A binder for this site on a DUF3253 domain-containing protein from Rhodospirillales has to handle two kinds of chemistry at once. The target's helices expose nonpolar side chains, which benefit from being covered. Among and beside them lie charged groups, which are costly to take out of water unless they find a partner.

Target sequence: MIENINDENPSIDPIAKIILVHLNKEDADKSFSPQQLAQFVADERRRPKDPPDLWRRYLPSVKQQALFLSRAGKLIIMRKGKPVDSRAAKGVIRYKKVS

Starting nanobody sequence: QVQLVESGGGLVQPGGSLRLSCAASGFTFSDYGFAWFRQAPGKEREGVSWLSALGDYRTYVDSVKDRFTISRHNANNTVYLQMNMLKPEDTAIYYCAARNIFVNRSGPEDFDYWGQGTQVTVSS

Structure prediction before any mutation:
Amino acid sequence: MIENINDENPSIDPIAKIILVHLNKEDADKSFSPQQLAQFVADERRRPKDPPDLWRRYLPSVKQQALFLSRAGKLIIMRKGKPVDSRAAKGVIRYKKVS
Amino acid sequence: QVQLVESGGGLVQPGGSLRLSCAASGFTFSDYGFAWFRQAPGKEREGVSWLSALGDYRTYVDSVKDRFTISRHNANNTVYLQMNMLKPEDTAIYYCAARNIFVNRSGPEDFDYWGQGTQVTVSS
């Protein structure tokens, strides 16, 4: 599944693909912080000597791709336990897969 | 049981090529990213290359860039390291390592499983 999706959809940014792989692995009730997703991206891309805080480098890209996925209906942005649209994705937010 | 078994090492002259294999079993191969490490006698083990579980991202230390290529073949659960233009300083035991991409990690050598290693010797 994962290999075929990545091979057959080259128009999706690789970071967005990583986000979707991790969201789809979990139950629909599970949510992730921006830092948690950025850490997953960093762990997929870590060079042998990259520092432990490599995730900080990916945080802006993760947030950007999460907004794109939200507008495409492929990801839910949560704030204070409730879904919000991409325009309200400020402050403390979390991400969930679409049921 | 989980196993990573390296093969393909040996003695080769400078400028030669070798292809290392890492056969994996006992876990869901597609859930894991892989890396090759090497350790020369009397030196610390160093990372050489990393390959994402999705297969869309590869990285190398500068000293092997453009000479080594990491790849994975999911159908046979095997990771490869193609080593070209080998130099005496590439002489080391090469280790395959695997880590689960669904677990957050904080260390650069934070891998779940390691192979036993295969010797590569580059000498005239």

All structures and outcomes here are computed rather than measured, with binding predicted from how a model scores the interface. Residues are numbered sequentially along each chain, not by an antibody scheme.

The nanobody reaches the target mainly through its binding loops, the CDRs. In CDR1, Asp31 forms a salt bridge with target Lys25. CDR2 meets target Ile18, Glu44, Arg45 and Arg47, while CDR3 covers the surfaces around target His22 and Phe40. Each step edits the best design so far and is compared with it.

## Step 1: A53P and V103M

The pair A53P and V103M comes out behind in the prediction. In CDR2, Ala53 has a backbone hydrogen bond to target Glu44, while CDR3's Val103 only grazes the target. The variant cannot be placed reliably. Proline lacks a backbone NH and restricts loop shape, which may disturb that bond, though methionine could also contribute.

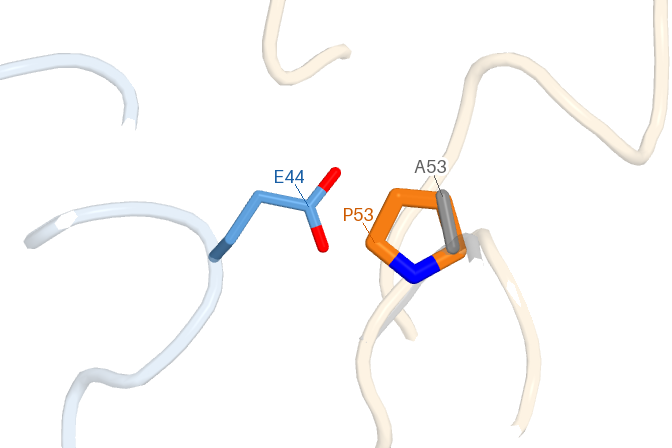
A53P overlaid on the earlier pose, with the old side chain gray, the new one orange and target Glu44 blue. Here and below, any dashes link polar atoms that lie close in one sampled model; the text goes by what most predictions agree on, which may be fewer bonds.

## Step 2: S52L and F102I

Together, S52L and F102I are predicted to diminish binding. Beforehand, CDR2's Ser52 rests against target Glu44, and CDR3's Phe102 covers target Val21, His22 and Lys25. Afterward, the binding geometry is uncertain. Leucine may crowd the glutamate, or isoleucine may fail to replace the ring's broad face.

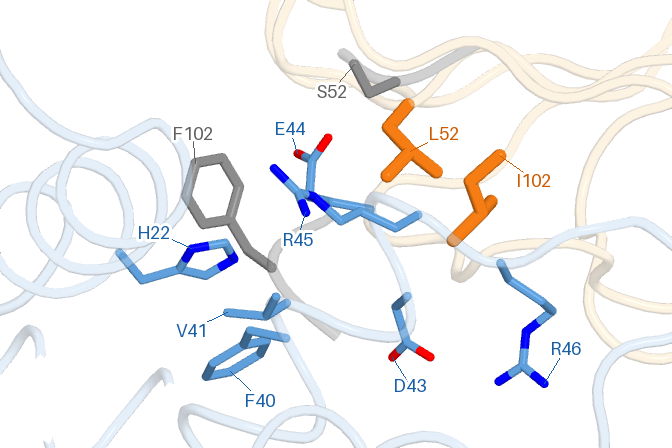
F102I and S52L on the earlier pose, near target His22, Phe40 and Glu44.

## Step 3: L54V

L54V alone is disfavored by the calculation. Leu54 in CDR2 makes nonpolar contact with target Ile18, and no dependable pose emerges with valine. Valine is also hydrophobic, but shorter and branched nearer the backbone, suggesting that reach and shape matter here.

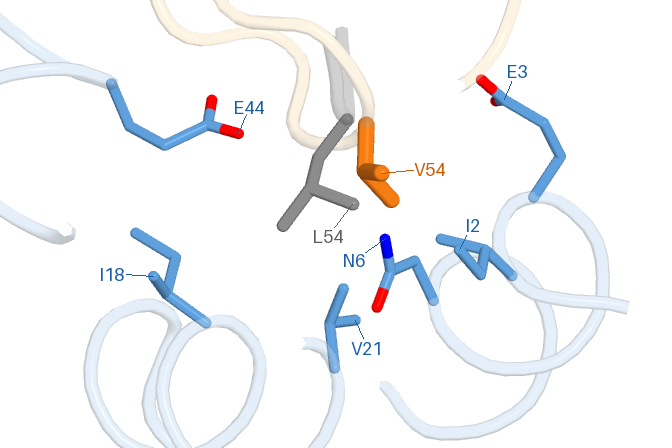
L54V on the earlier pose, near target Ile18, Val21 and Glu44.

## Step 4: R99E and N104L

For R99E with N104L, both in CDR3, the predicted effect is negative. Binder Arg99 hydrogen-bonds to the backbone of target Asp43, and binder Asn104 lies against target Gln39 and Phe40. The new contacts are unresolved. Placing glutamate near an aspartate could cause repulsion, so this pair says little about leucine itself.

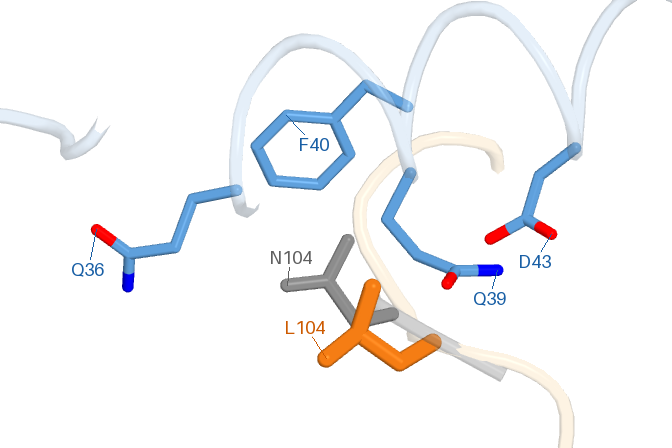
N104L on the earlier pose, beside target Gln36, Gln39, Phe40 and Asp43.

## Step 5: N104P

N104P is predicted to boost binding greatly and is carried forward. Where asparagine meets target Gln39 and Phe40, proline keeps the Phe40 contact, and the binder's neighboring Arg105 gains packing against target Asp43. Proline's nonpolar ring suits an aromatic partner, and its restricted backbone may hold CDR3 in a useful shape. With no companion edit, the gain belongs to this one.

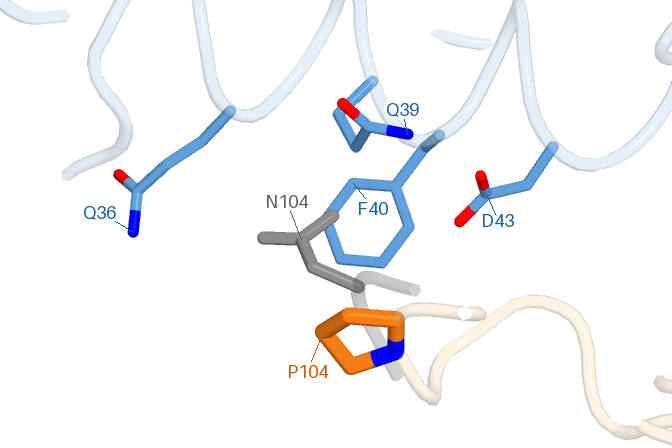
N104P beside target Gln36, Gln39, Phe40 and Asp43.

## Step 6: F34M and V103R

The variant with F34M and V103R is inferior by the score. Position 34 in CDR1 has no steady target contact either way, and CDR3's new Arg103 only brushes target Phe40. The pose shifts, costing the binder's Trp50, Ser52 and Arg99 their respective interactions with target Pro48, Glu44 and the Asp43 backbone, although binder Tyr57 gains a hydrogen bond. The harm seems indirect.

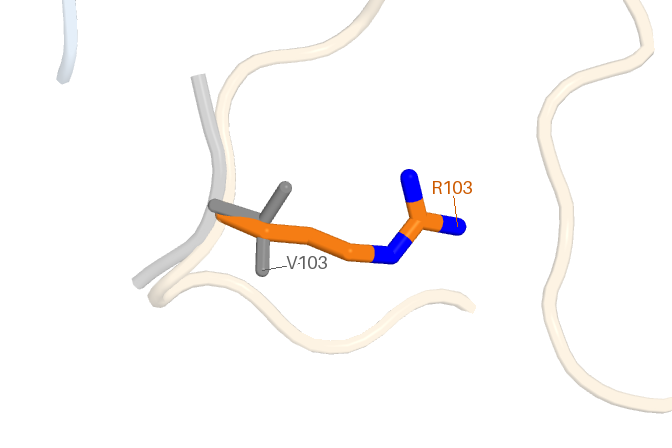
V103R, with no target residue close enough to draw.

## Step 7: D56E and Y57M

Combining D56E and Y57M in CDR2 puts the design far behind in the prediction. Binder Asp56 touches target Pro14 and forms a salt bridge with target Arg45, against which binder Tyr57 also rests. The variant has no trustworthy pose. Glutamate keeps the charge but may misplace it, while methionine gives up a flat ring.

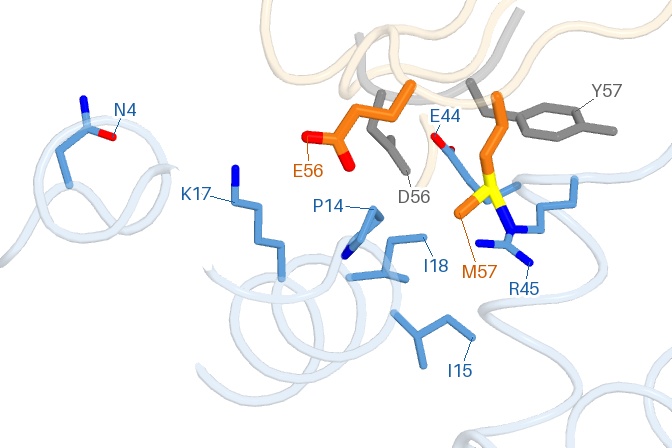
D56E and Y57M near target Pro14, Lys17, Glu44 and Arg45.

## Step 8: Y57W and R105Y

Y57W with R105Y comes out ahead in the prediction, and both edits are kept. In CDR2, Trp57 extends the old contact with target Arg45 to Arg46 and Arg47. In CDR3, Tyr105 retains the backbone hydrogen bond and packing with target Asp43, and adds target Arg46. Aromatic faces pair well with arginine, a plausible benefit of either edit.

As the pose adjusts, binder Leu54 reaches target Pro14. In exchange, the binder loses Asp31's salt bridge and the links from its Ser52 and Ala53 to target Glu44.

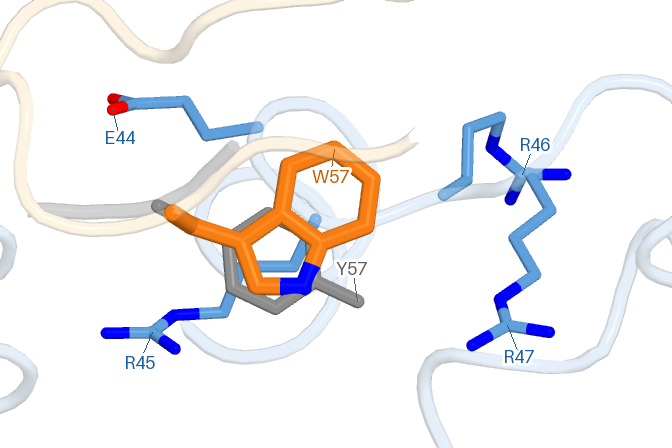
Y57W alongside target Glu44, Arg45, Arg46 and Arg47.

## Step 9: D56S and W57Y

The calculation strongly disfavors D56S with W57Y. Serine removes the charge that pairs binder Asp56 with target Arg45, and tyrosine offers the target's arginine loop less surface than tryptophan. Either could matter, but the complex is too uncertain to tell.

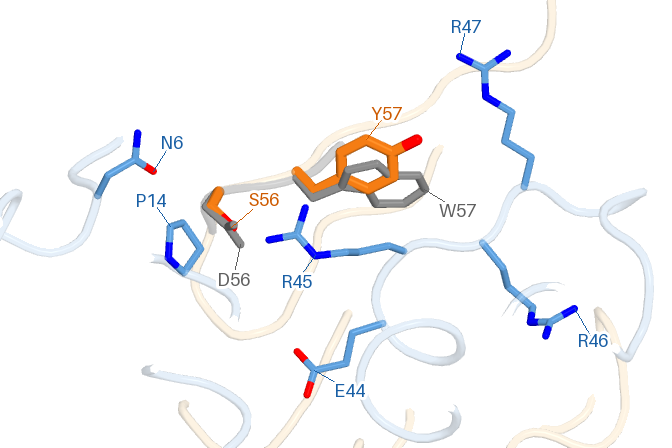
W57Y and D56S on the earlier pose, near target Pro14 and Arg45 through Arg47.

## Step 10: L54Y and Y105E

L54Y plus Y105E has a large negative predicted effect. In the best design so far, binder Leu54 fits against target Pro14, Lys17 and Ile18, and binder Tyr105 against target Asp43 and Arg46. No clear arrangement replaces this. Tyrosine may be too bulky for the first patch, and glutamate may repel the target's aspartate.

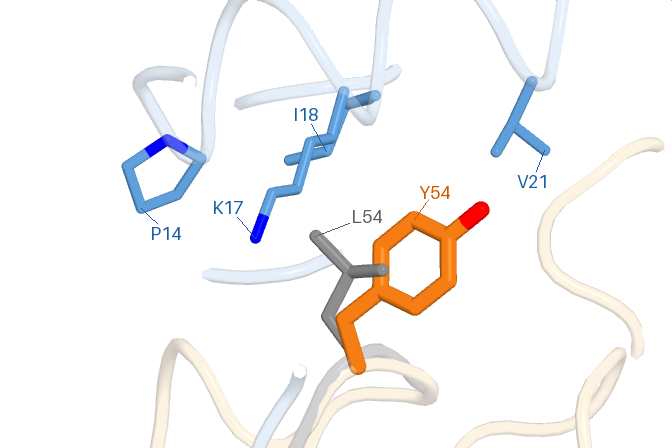
L54Y on the earlier pose, among target Pro14, Lys17, Ile18 and Val21.

## Step 11: L54F and W57I

With L54F and W57I, the design is far inferior by the score. Binder Phe54 keeps target Ile18 but trades Pro14 and Lys17 for Val21, and binder Ile57 reaches only Arg45 of the target's arginines. The shifted binder regains Asp31's salt bridge, yet its Asp56 loses target Pro14 and the bridge to Arg45. These edits appear to dislodge the residue between them.

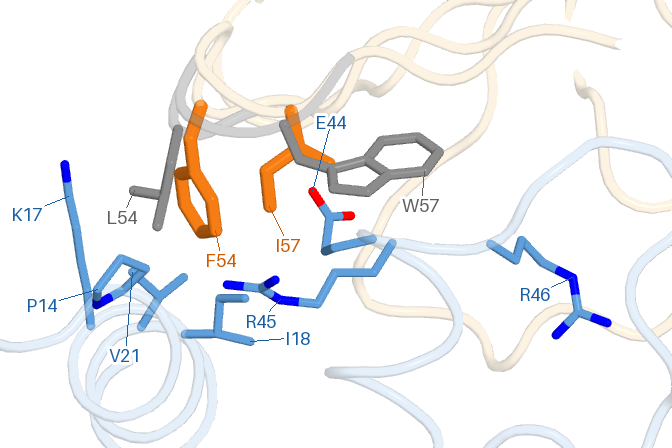
L54F and W57I near target Pro14, Ile18, Val21 and Arg45.

## Step 12: A53K and G55H

A53K and G55H are predicted to diminish binding sharply. In CDR2, Ala53 now only skims target Glu44, and Gly55 has no stable contact. The variant's placement is unsettled, so contacts do not explain the result. The loop may need small residues here for room or backbone flexibility.

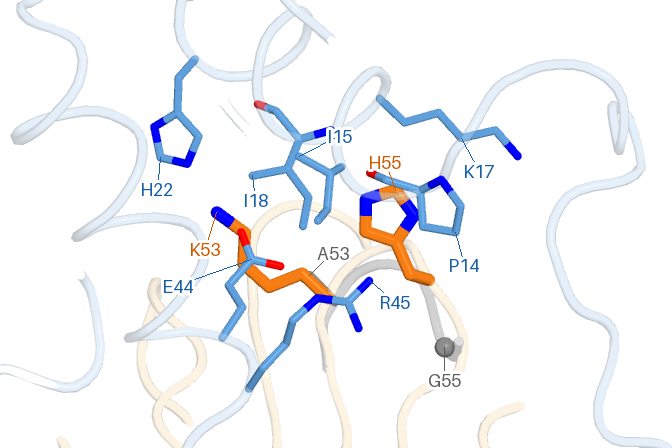
G55H and A53K on the earlier pose, near target Pro14, Ile18 and Glu44.

## Step 13: F102L

On its own, F102L comes out far behind in the prediction. The binder's Phe102 spans target Val21, His22 and Lys25, and leucine yields no reliable complex. Consistent with isoleucine in step 2, this suggests that the patch needs a broad aromatic ring and that hydrophobicity alone is insufficient.

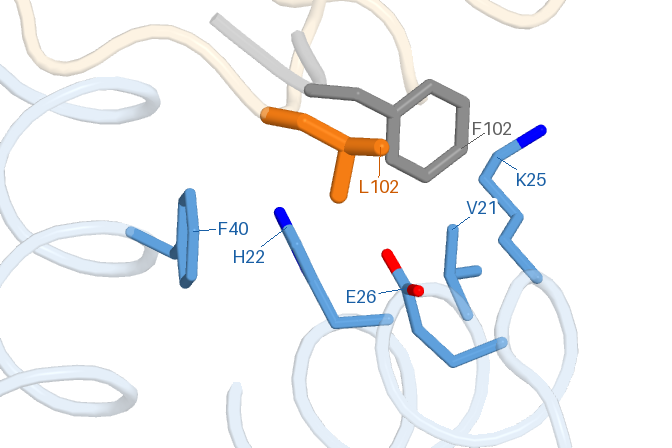
F102L near target Val21, His22, Lys25 and Phe40.

## Step 14: D56G and T59L

D56G with T59L is heavily disfavored by the calculation. In CDR2, glycine removes the side chain that meets target Pro14 and Arg45, while leucine replaces a threonine lying against target Arg47. The lost salt bridge is a plausible cause, but the pose is uncertain and neither edit is isolated.

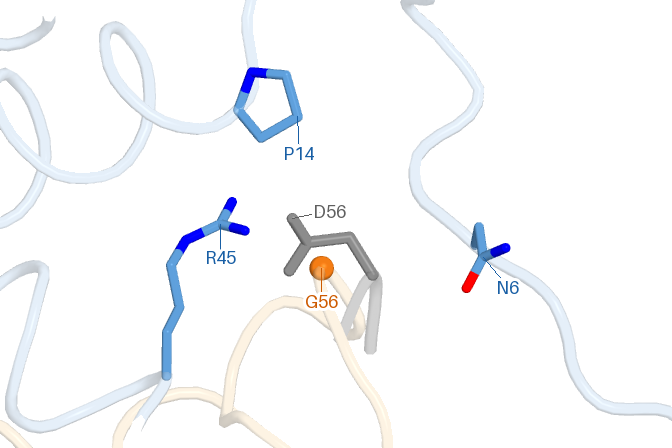
D56G on the earlier pose, beside target Asn6, Pro14 and Arg45.

## Step 15: W57P

The predicted effect of W57P is strongly negative. Proline touches target Arg45 but gives up Arg46 and Arg47. The binder moves, and its Leu54 and Asp56 both leave target Pro14, despite a new hydrogen bond from binder Ser52 to target Glu44. Lost aromatic surface and a constrained CDR2 backbone may both contribute.

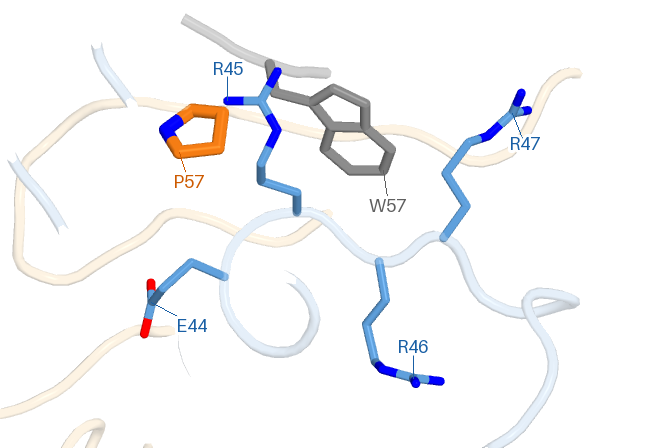
W57P beside target Glu44, Arg45, Arg46 and Arg47.

## Step 16: W57E and Y105Q

W57E and Y105Q leave the design much inferior by the score. Binder Glu57 forms a salt bridge with target Arg45, and binder Gln105 holds on to target Asp43, but neither reaches target Arg46 as the rings do. Polar contacts also return elsewhere as the pose shifts. They apparently cannot make up for broad aromatic packing, perhaps because water competes for exposed polar groups.

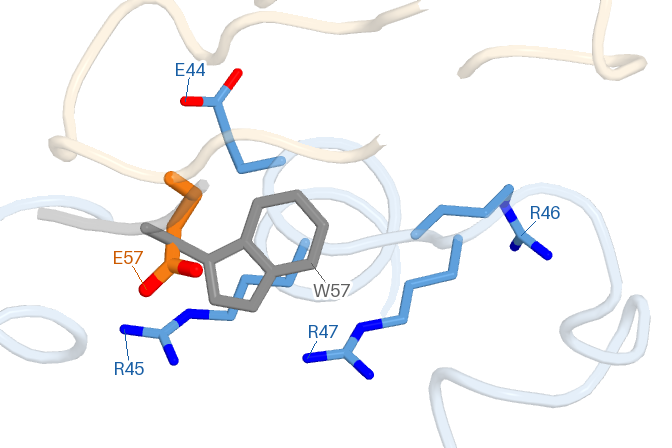
W57E facing target Glu44, Arg45, Arg46 and Arg47.

## Step 17: R58K and Y105H

The calculation disfavors R58K with Y105H. Position 58 in CDR2 makes no lasting contact before or after. Unlike tyrosine, binder His105 scarcely meets target Asp43 and misses target Arg46, which binder Trp57 also loses in the altered pose. The contacts point toward the smaller ring as the cause, without ruling out R58K.

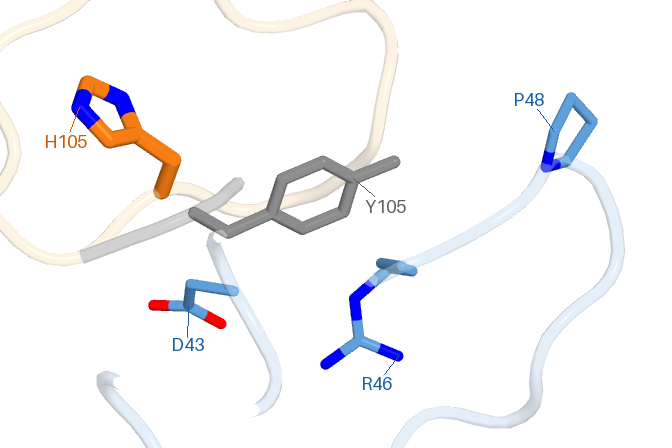
Y105H near target Asp43, Arg46 and Pro48.

## Step 18: D56Y and P108H

D56Y together with P108H is predicted to diminish binding greatly. Binder Tyr56 touches target Asp7, Pro14 and Lys17 and hydrogen-bonds to that lysine, but forfeits the salt bridge to target Arg45. In CDR3, His108 loses proline's contact with target Pro48, and the pose changes. New contacts at an edited position need not improve the whole interface.

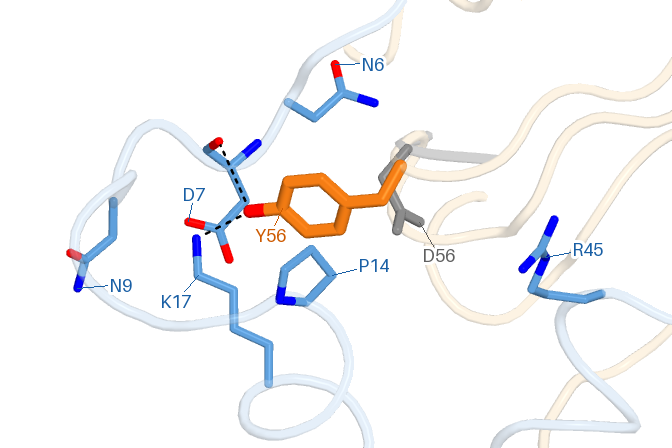
D56Y among target Asp7, Pro14, Lys17 and Arg45.

## Step 19: F34M and D110E

F34M with D110E is favored by the calculation, and both edits are retained. Neither position, in CDR1 and CDR3 respectively, steadily contacts the target before or after. The pose shifts so that binder Asp31 regains target Lys25 and binder Ser52 and Ala53 regain target Glu44, while binder Trp57 releases target Arg46.

The effect is presumably indirect, perhaps through loop positioning. F34M also appears in the disfavored step 6, with another partner and background, so it cannot be credited alone.

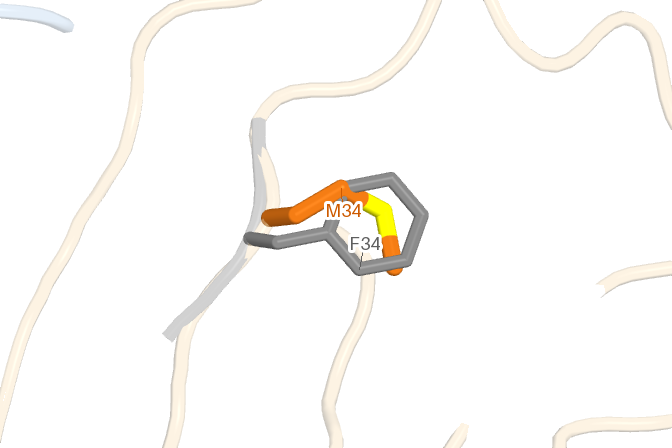
F34M, with no target residue near enough to show.

## What the target wants

The best design overall carries F34M, Y57W, N104P, R105Y and D110E. It comes out far ahead of the start in the prediction, with a confidently modelled interface.

Final sequence: QVQLVESGGGLVQPGGSLRLSCAASGFTFSDYGMAWFRQAPGKEREGVSWLSALGDWRTYVDSVKDRFTISRHNANNTVYLQMNMLKPEDTAIYYCAARNIFVPYSGPEEFDYWGQGTQVTVSS

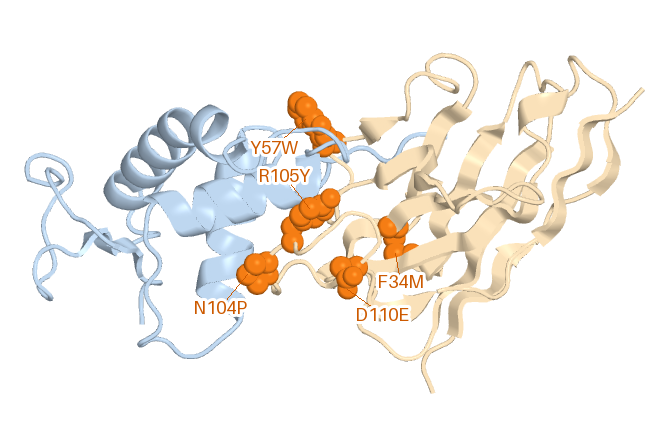
The final complex, with the target pale blue, the binder pale orange and side chains that differ from the start as orange spheres.

The predictions favor aromatic side chains at three binder positions: Phe102 over target Val21, His22 and Lys25, Trp57 against target Arg45, and Tyr105 across target Asp43 and Arg46. They also favor a compact, rigid Pro104 in the binder against target Phe40, and leucine's shape at position 54 against target Lys17 and Ile18. Single edits support the choices at 54, 57, 102 and 104, whereas the case for 105 rests on pairs.

Around this packing, the favored design matches binder Asp56 to target Arg45 and binder Asp31 to target Lys25. Every replacement at 56 falls far behind, though always alongside another edit.

The calculations argue against shrinking the aromatic side chains, resizing position 54, crowding positions 52, 53 and 55, or trading broad packing for an exposed salt bridge. Edits away from the interface can accompany either gains or losses, so each is best judged by its predicted effect on the whole pose.